# Changing an antibody Fv against a BrnT family toxin

The target is a BrnT family toxin from an Acidobacteriota bacterium.

Target sequence: MKDVVWNSLKNRSNNSKHGIFFEEASEVFFDLLSLTVTDDKHSWEEKRFITIEETSHGKLIVVFHLETESEIRIFSARKPTKSERLNYEER

Starting Fv, each chain numbered sequentially (binder residues are marked HC or LC, target residues unmarked): VH: QVQLTESGPGLVAPSQSLSITCTVSGFSLTRNEVHWVRQPPGKGLEWLVVIDDEDDKLYNSALKSRLSISKDNSKSQVFLKMNSLQTDDTAMYYCAREIGSLYWGQGTTLTVSS VL: DIELTQSPATLSVTPGDSVSLSCRASQSISFGVHWYQQKSHESPRLLIKYASRLASGIPSRFSGSGSGTDFTLSINSVETEDFGMYFCQQHHGFSLTFGGGTKLEIK

Backbone model:
């Protein structure tokens, strides 16, 4: 089970810029906590990911994050583009 | 075990400068953020400044002209400097790690008196 | 800056009483306030995170509630080790701010 973490100044800046706190963005990971980033364990292994999912209140957001063996680190979150929303809705 | 320990001069004359060090253990300054907060005797808590894992800083706007913060990641130390001390700068000074909320050091007392 | 107003300033109780401490914000606080306990001559200790989430190792007699601008810390059956100062803290704005505190004292 990976901890979800973030830089607090980036969190506040993200809210100022995009209207989204990382506390809200972290909700997209409640169902994804079983995923593993296994093949890169032998060295420093930070993989960048983009997750598009609904929050607990049904708001669709795009979350940018890194993953290590123990952590999911959020570094940006925003509203989807029209294209991203359409792709999610037609999935 | 996470620990934060503040150290400073204890007593300083007015108009002089303060330098306080926060020595941390149990976490890395390259992945964590540290705040300074002060508490005058018998009074509430006043946030001063934060330095994050990327060396970005944010200061309390009322005190910004007198404050600076820096760190040495290899020594696990965070440094607070405050210029132009006045008697009302007398307080307990804490450093704290932010992990969604604050985890506090033990504090160090500064007395500003002639 | 976001102002936090705590009330009452002092609360005198007998061990075994149940109490509620108020923290009111000048604007809505997304995800609620944090609550800290500070005993005499000690540094603050986290009690409640995000309005209602009990911190690790904190007794279940402590609980938090509230949203928006109004938050409450409750202590069910106060114990002698609970006497001290209680502060709320907001993390919504860029600057952190704290309430003025509530002193919980014996009788």
């Amino acid at each position: 089970m990976k901890d979800v973490v973030w830089n607090s100044l980036k969190n506040r800046s993200n809210n100022s810029k995009h209207g989204i706190f990382f506390e809200e963005a972290s909700e997209v990971f409640f169902d994804l906590l079983s995923l593993t980033v296994t093949d890169d364990k032998h060295s420093w292994e930070e993989k960048r990911f983009i997750t598009i999912e609904e929050t607990s209140h049904g708001k669709l957001i795009v979350v940018f994050h890194l993953e290590t063996e123990s952590e999911i680190r959020i570094f940006s979150a925003r509203k989807p583009t029209k294209s991203e929303r359409l792709n999610y809705e037609e999935r | 075990q996470v620990q934060l320990t503040e150290s400073g001069p204890g007593l300083v004359a007015p108009s002089q400068s303060l330098s306080i060090t926060c020595t941390v253990s149990g976490f890395s300054l390259t992945r964590n953020e540290v705040h300074w907060v002060r508490q005058p005797p018998g009074k509430g808590l006043e946030w001063l400044v934060v330095i994050d894992d990327e060396d970005d800083k944010l200061y309390n706007s009322a005190l910004k002209s007198r404050l600076s913060i820096s760190k040495d990641n290899s020594k696990s130390q965070v440094f607070l400097k405050m210029n132009s001390l006045q008697t009302d700068d007398t307080a307990m000074y804490y450093c704290a790690r932010e992990i969604g909320s604050l985890y506090w050091g033990q504090g160090t007392t500064l007395t500003v008196s002639s | 800056d976001i102002e936090l107003t705590q009330s009452p300033a002092t609360l005198s109780v007998t061990p075994g009483d149940s109490v509620s401490l108020s923290c009111r914000a000048s604007q809505s606080i997304s995800f609620g306030v944090h609550w800290y306990q500070q005993k005499s001559h000690e540094s603050p200790r986290l009690l409640i995170k995000y309005a209602s989430r009990l911190a690790s190792g904190i007794p279940s007699r402590f609980s938090g509630s509230g949203s928006g601008t109004d938050f409450t810390l409750s202590i069910n059956s106060v114990e002698t080790e609970d006497f001290g100062m209680y502060f709320c803290q907001q993390h919504h704005g860029f600057s952190l701010t704290f309430g003025g505190g509530t002193k919980l004292e014996i009788k």

All structures and outcomes here are computed, and none has been tested by experiment.

## Trial 1: HC p.Ile99Tyr + HC p.Gly100Asn + LC p.Leu96Tyr

HC Ile99 and HC Gly100 in CDR-H3 make no lasting contact, and LC Leu96 in CDR-L3 only grazes Arg12. Predicted affinity goes up, and this becomes the template.

HC Tyr99 lies against Val5 and hydrogen-bonds to Asp3 and Glu71. HC Asn100 bonds to the Val4 backbone, and LC Tyr96 to Ser8 and Arg12. Putting idle positions to work probably explains the gain, though their shares are unknown.

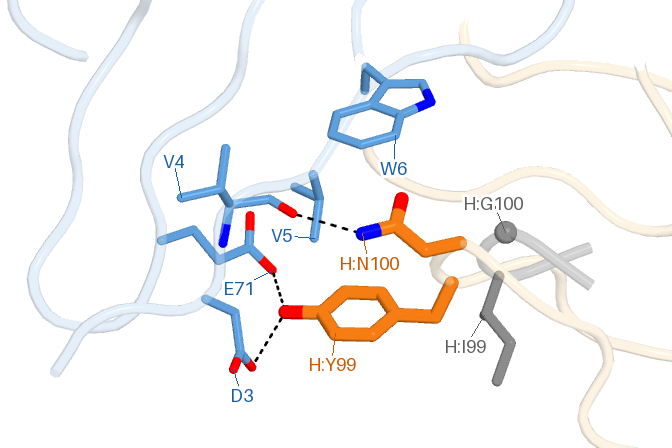
HC p.Ile99Tyr + HC p.Gly100Asn near Asp3, Val4, Val5, Trp6 and Glu71, with old side chains gray, new ones orange and target residues blue. These views use one predicted model apiece and draw its polar contacts as dashes; the text goes by what most predictions agree on, which may be fewer bonds.

## Trial 2: HC p.Glu33Asn + HC p.Tyr99Ile + LC p.Phe31Ser

HC Glu33 in CDR-H1 engages Asn7 and Ser8, HC Tyr99 holds Asp3 and Glu71, and LC Phe31 in CDR-L1 covers Phe21, Glu23 and Glu24. The call is that predicted binding is far down.

The variant cannot be placed reliably on the target, perhaps because separate footholds go at once.

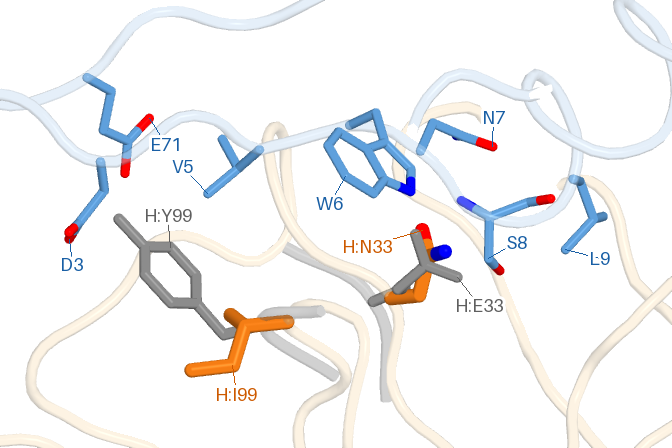
HC p.Tyr99Ile + HC p.Glu33Asn, overlaid on the earlier pose, near Asp3, Asn7, Ser8 and Glu71.

## Trial 3: HC p.Tyr99Phe

HC Tyr99 rests on Val5 while bonding to Asp3 and Glu71. Applied to the template, the change disfavors predicted binding.

The ring still meets Asp3 and Val5, but the hydrogen bonds vanish. Only the hydroxyl differs, so it very likely matters to these strand carboxylates.

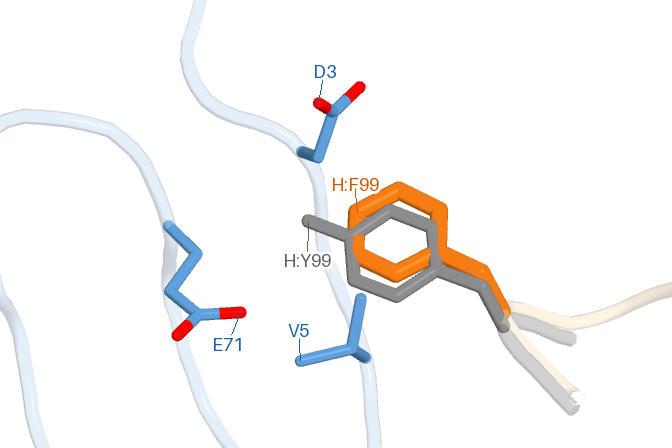
HC p.Tyr99Phe beside Asp3, Val5 and Glu71.

## Trial 4: HC p.Glu54Thr + HC p.Asn100Pro + LC p.Tyr50His

HC Glu54 in CDR-H2 pairs with Lys10, HC Asn100 bonds to the Val4 backbone, and LC Tyr50 in CDR-L2 bonds to Glu23. The variant shows a large predicted loss.

All these polar links go, as does the bond from HC Tyr99 to Asp3. Proline cannot donate a hydrogen bond and may distort CDR-H3, but the blame cannot be apportioned.

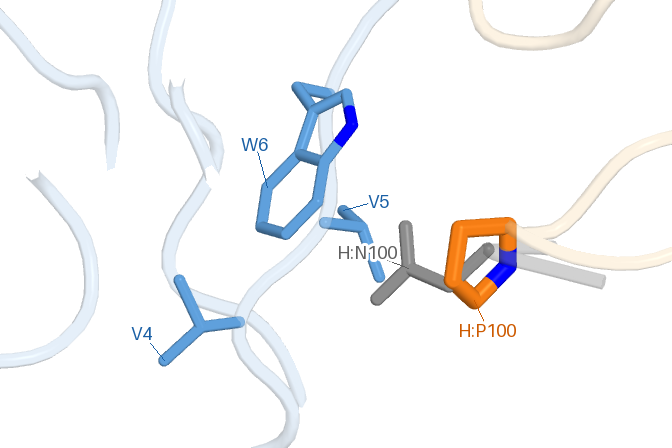
HC p.Asn100Pro beside Val4, Val5 and Trp6.

## Trial 5: HC p.Asp56Phe + HC p.Tyr99Lys + LC p.Phe94Tyr

HC Asp56 skims Leu9, LC Phe94 skims Arg12, and HC Tyr99 bridges Asp3 and Glu71. The modelled affinity trails the template's.

HC Lys99 forms salt bridges with those acids, while the other replacements stay peripheral. Complementary charge may not make up for a rigid ring.

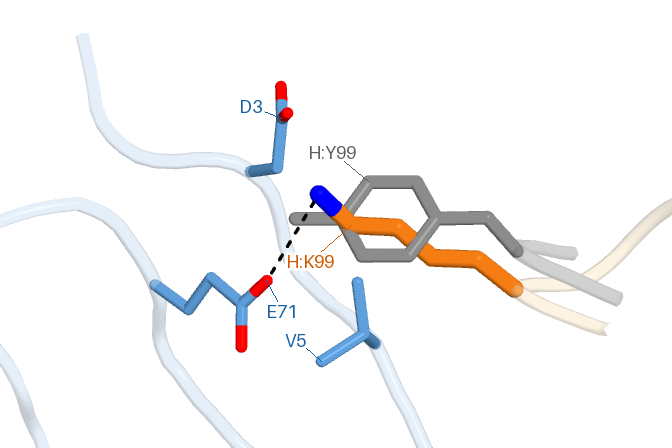
HC p.Tyr99Lys beside Asp3, Val5 and Glu71.

## Trial 6: HC p.Tyr99Phe + LC p.Phe31Trp + LC p.His92Gln

HC Tyr99 bonds to Asp3 and Glu71, while LC Phe31 and LC His92 in CDR-L3 share Phe21 and Glu23, the histidine donating a hydrogen bond. With these changes, affinity is expected to fall sharply.

LC Trp31 keeps the same neighbours, but LC Gln92 loses Glu23. The drop exceeds that of HC p.Tyr99Phe alone, suggesting an added light-chain cost.

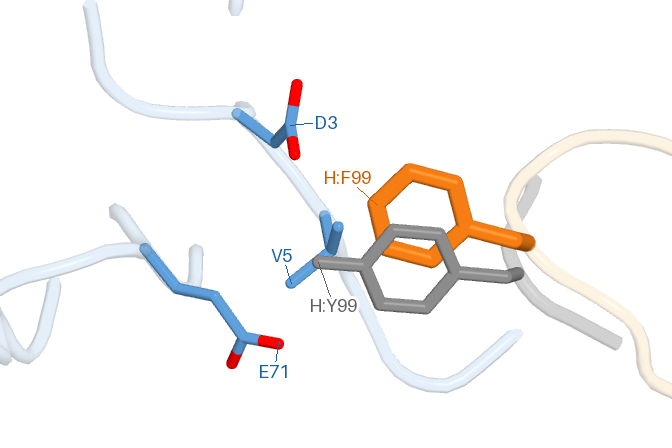
HC p.Tyr99Phe with Asp3, Val5 and Glu71.

## Trial 7: LC p.Ser30Arg + LC p.Phe31Ser + LC p.Tyr96Gln

LC Ser30 and LC Phe31 lean on Phe21, and LC Tyr96 bonds to Ser8 and Arg12. Predicted affinity is far down.

LC Ser31 bonds to Glu23, but LC Arg30 and LC Gln96 hardly reach the target. A new hydrogen bond apparently cannot replace the lost aromatic contacts.

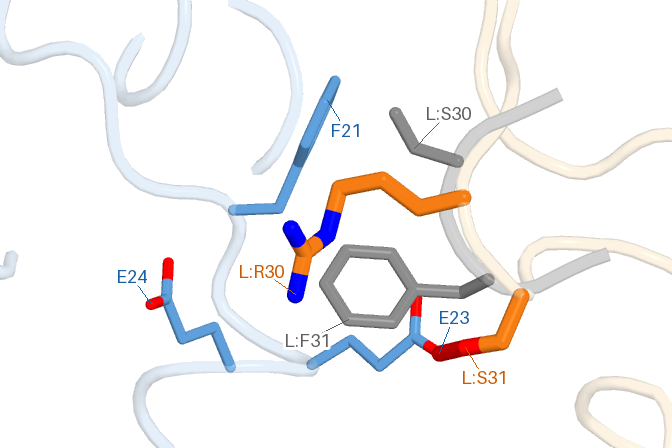
LC p.Phe31Ser + LC p.Ser30Arg near Phe21, Glu23 and Glu24.

## Trial 8: LC p.His92Leu

LC His92 touches Phe21 and hydrogen-bonds to Glu23. Here binding is predicted to be markedly weaker.

Leucine touches both residues but cannot bond to the carboxylate, and some CDR-H3 and CDR-L1 contacts loosen. Glu23 seems to need a polar partner here.

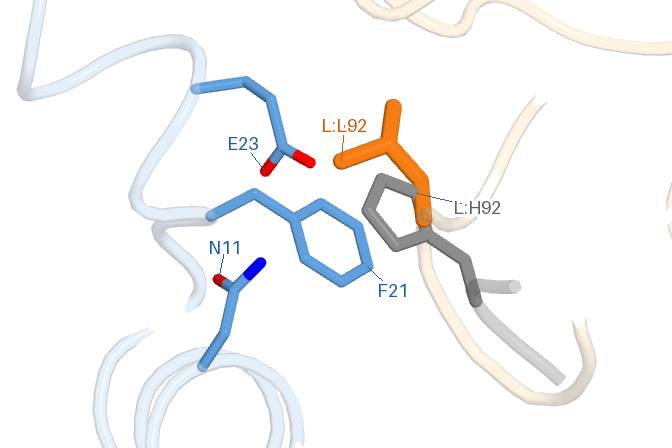
LC p.His92Leu beside Asn11, Phe21 and Glu23.

## Trial 9: HC p.Asp53Gly

HC Asp53 in CDR-H2 hydrogen-bonds to Asn7. The change favors predicted binding and gives a new template.

Glycine makes no stable contact, and HC Glu33 loses some hold on Ser8, so contacts do not explain the gain. Relief of crowding among the binder's acidic side chains is one possibility.

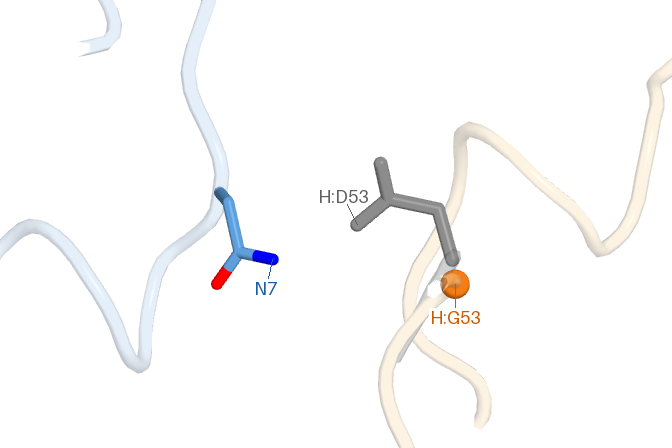
HC p.Asp53Gly beside Asn7.

## Trial 10: HC p.Leu58Ile

HC Leu58 in CDR-H2 lies against Leu9 and Arg12. The variant comes out near parity in predicted affinity, so the template stays.

Isoleucine keeps both contacts, as suits a similar hydrophobe. CDR-L3 loses backbone bonds to Arg12 at no evident net cost.

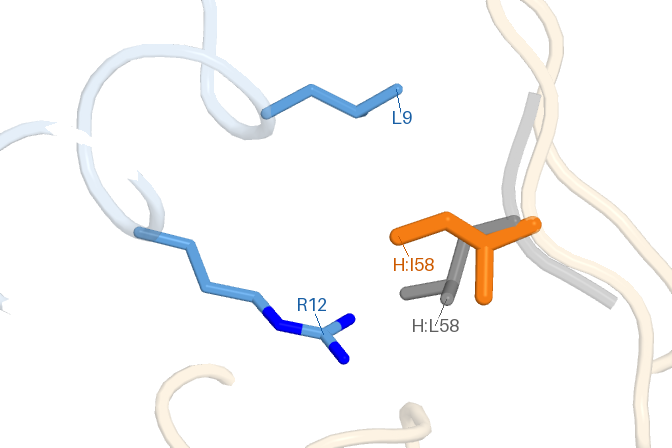
HC p.Leu58Ile beside Leu9 and Arg12.

## Trial 11: HC p.Arg31Lys + HC p.Asp56Gly + LC p.His91Tyr

HC Arg31 in CDR-H1 pairs with Glu46 but sits near the like-charged Arg73. HC Asp56 brushes Leu9, and the LC His91 backbone bonds to Arg12. Computed affinity roughly equals the template's, and the changes are not kept.

HC Lys31 sheds both the attraction and the repulsion, which may cancel. The other positions keep their contacts.

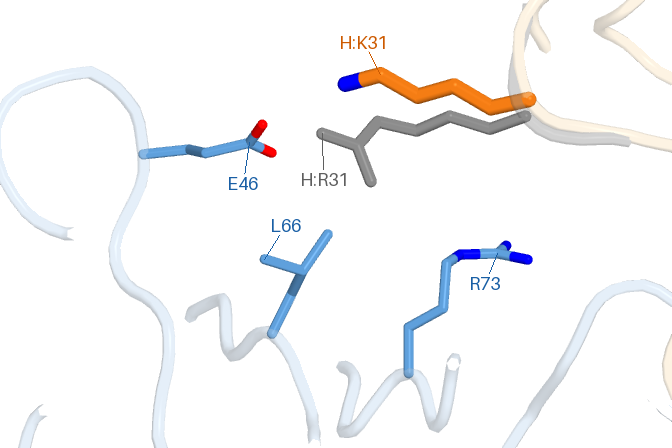
HC p.Arg31Lys near Glu46, Leu66 and Arg73.

## Trial 12: HC p.Asp52Phe + HC p.Asn100Trp + LC p.Phe31Asn

HC Asp52 bonds to Asn7, HC Asn100 meets Val4 and Trp6, and LC Phe31 covers Phe21, Glu23 and Glu24. Affinity is expected to decrease greatly.

HC Trp100 keeps the Val4 bond and reaches Glu23 and Ser26, but HC Phe52 loses the Asn7 bond and LC Asn31 scarcely meets Phe21. The binder shifts, perhaps pushed by the added bulk.

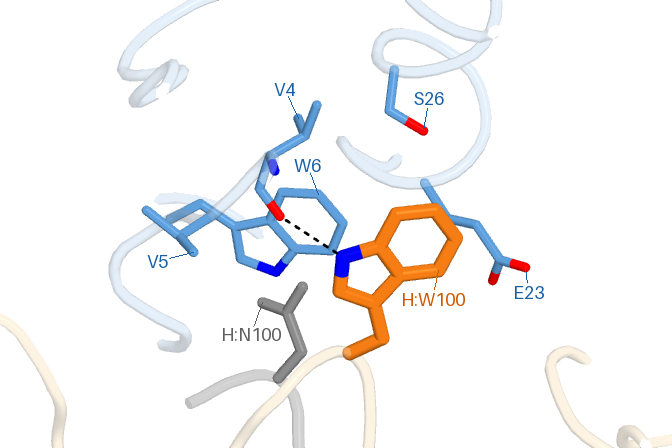
HC p.Asn100Trp among Val4, Val5, Trp6, Glu23 and Ser26.

## Trial 13: LC p.Phe31Leu + LC p.Gly93Ser + LC p.Ser95Gly

LC Phe31 spans Phe21, Glu23 and Glu24, while the LC Gly93 and LC Ser95 backbones bond to Arg12. Predicted affinity is down.

Leucine misses Glu24, the Arg12 backbone bonds disappear, and LC His92 loses its bond to Glu23. Moving the glycine may reshape CDR-L3.

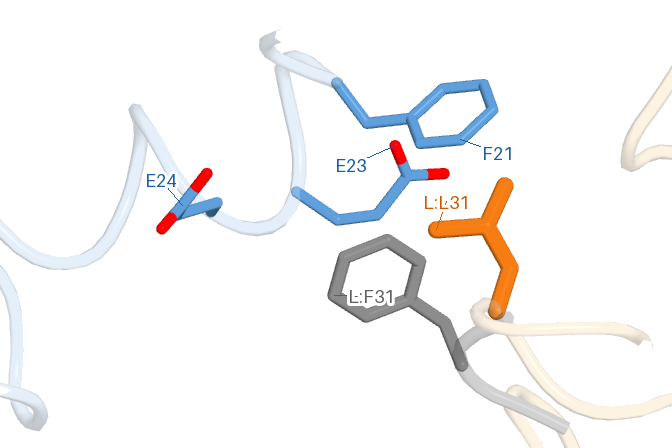
LC p.Phe31Leu beside Phe21, Glu23 and Glu24.

## Trial 14: HC p.Leu58Arg + LC p.Tyr50Val + LC p.His91Gly

HC Leu58 touches Leu9 and Arg12, LC Tyr50 bonds to Glu23, and the LC His91 backbone bonds to Arg12. Computed binding comes out far poorer.

HC Arg58 brings positive charge close to Arg12, and LC Val50 loses the target. Either could be costly, while LC Gly91 retains the backbone bond.

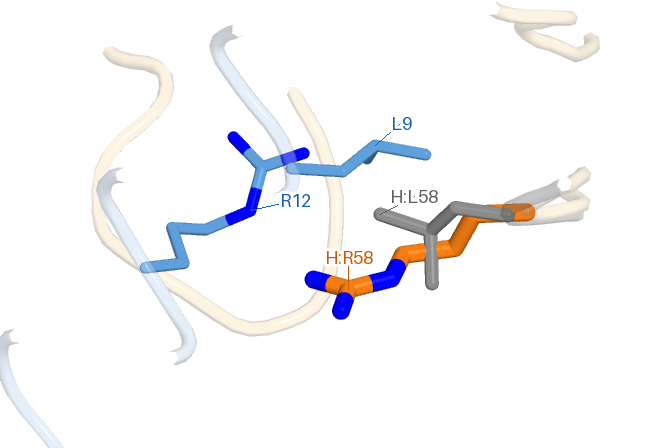
HC p.Leu58Arg beside Leu9 and Arg12.

## Trial 15: HC p.Asp52Asn + HC p.Tyr99Met + LC p.His91Phe

HC Asp52 bonds to Asn7, HC Tyr99 to Asp3 and Glu71, and the LC His91 backbone to Arg12. Together the changes strongly disfavor modelled binding.

HC Asn52 lets go of Asn7, though LC Phe91 still holds Arg12. HC Met99 touches Val5 and Arg73 but offers the acids nothing, plausibly part of the loss.

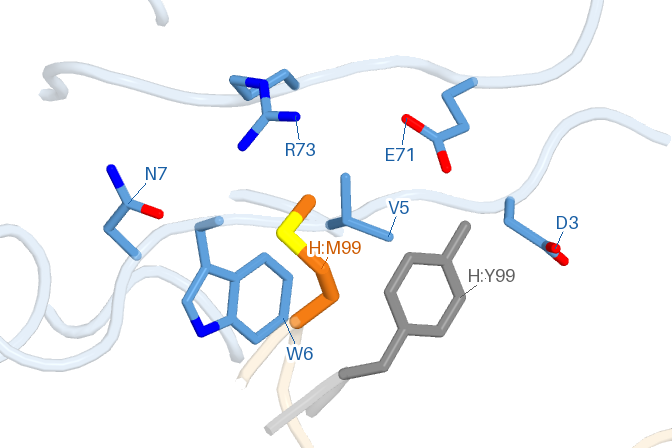
HC p.Tyr99Met near Asp3, Val5, Glu71 and Arg73.

## Trial 16: HC p.Asn100Gly + LC p.Ser30Gly + LC p.Ser95Ile

HC Asn100 holds Val4 and Trp6, LC Ser30 touches Phe21, and the LC Ser95 backbone bonds to Arg12. The result is a steep predicted loss.

These contacts fade, the binder moves, and HC Arg31 leaves Glu46 and Arg73. The glycines may leave the loops too loosely anchored.

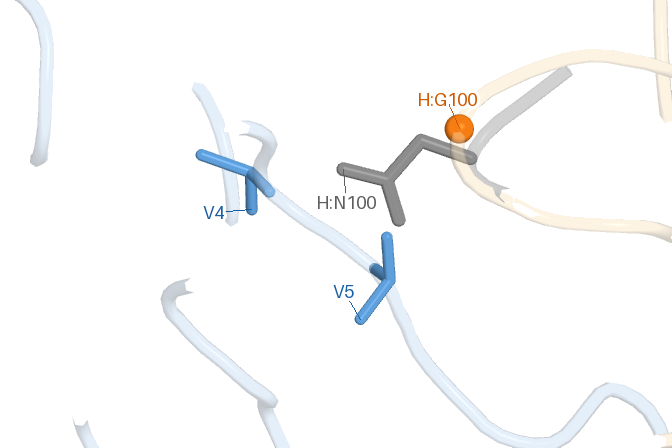
HC p.Asn100Gly near Val4 and Val5, with the old binder overlaid on the new pose.

## Trial 17: HC p.Asn32Asp + HC p.Glu33Ser + HC p.Gly53Asp

HC Asn32 and HC Gly53 have no persistent contact, while HC Glu33 meets Asn7 and the Ser8 backbone. Predicted affinity exceeds the template's, and the changes are kept.

HC Asp32 pairs with Arg73, and HC Ser33 only brushes Asn7. The restored HC Asp53 bonds to Asn7 and joins HC Asp52 at Lys10. Removing HC Glu33 may ease the acid crowding, letting aspartate pay off where it earlier did not, though no change is isolated.

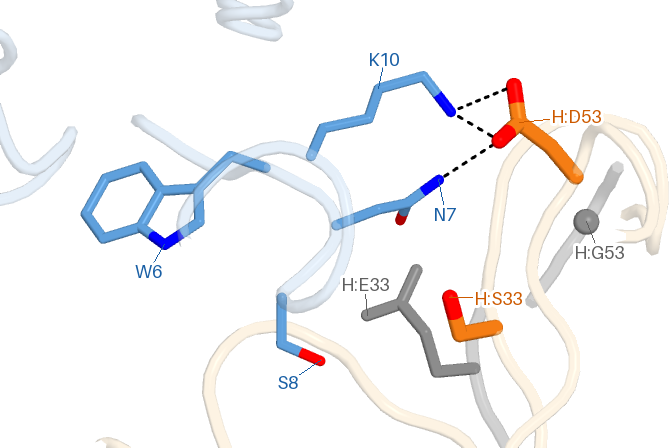
HC p.Glu33Ser + HC p.Gly53Asp near Trp6, Asn7, Ser8 and Lys10.

## The resulting design and the target's preferences

The best design comes from trial 17: VH: QVQLTESGPGLVAPSQSLSITCTVSGFSLTRDSVHWVRQPPGKGLEWLVVIDDEDDKLYNSALKSRLSISKDNSKSQVFLKMNSLQTDDTAMYYCAREYNSLYWGQGTTLTVSS VL: DIELTQSPATLSVTPGDSVSLSCRASQSISFGVHWYQQKSHESPRLLIKYASRLASGIPSRFSGSGSGTDFTLSINSVETEDFGMYFCQQHHGFSYTFGGGTKLEIK

It carries HC p.Asn32Asp + HC p.Glu33Ser + HC p.Ile99Tyr + HC p.Gly100Asn + LC p.Leu96Tyr. Its interface is confidently modelled, and its predicted binding is far better than the start's.

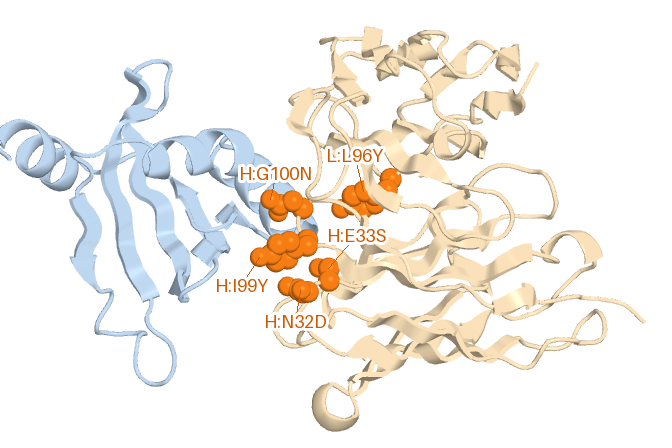
The whole final complex, with the target pale blue, the binder pale orange and side chains that differ from the start as orange spheres.

The predictions most clearly favor hydrogen-bond donors on rings facing the target's acids: HC Tyr99 for Asp3 and Glu71, and LC His92 for Glu23. Single changes support both.

Combined changes suggest keeping HC Asn100 against the Val4 and Trp6 backbone, LC Tyr96 at Ser8, LC Phe31 over Phe21, and LC Tyr50 against Glu23. They also favor acids at HC 52 to 54 around Lys10 and at HC 32 facing Arg73, alongside a small residue at HC 33. Leucine or isoleucine at HC 58 suits Leu9.

The predictions argue against stripping the donors or shrinking the rings and, less certainly, against positive charge beside Arg12 or proline, glycine or tryptophan at HC 100.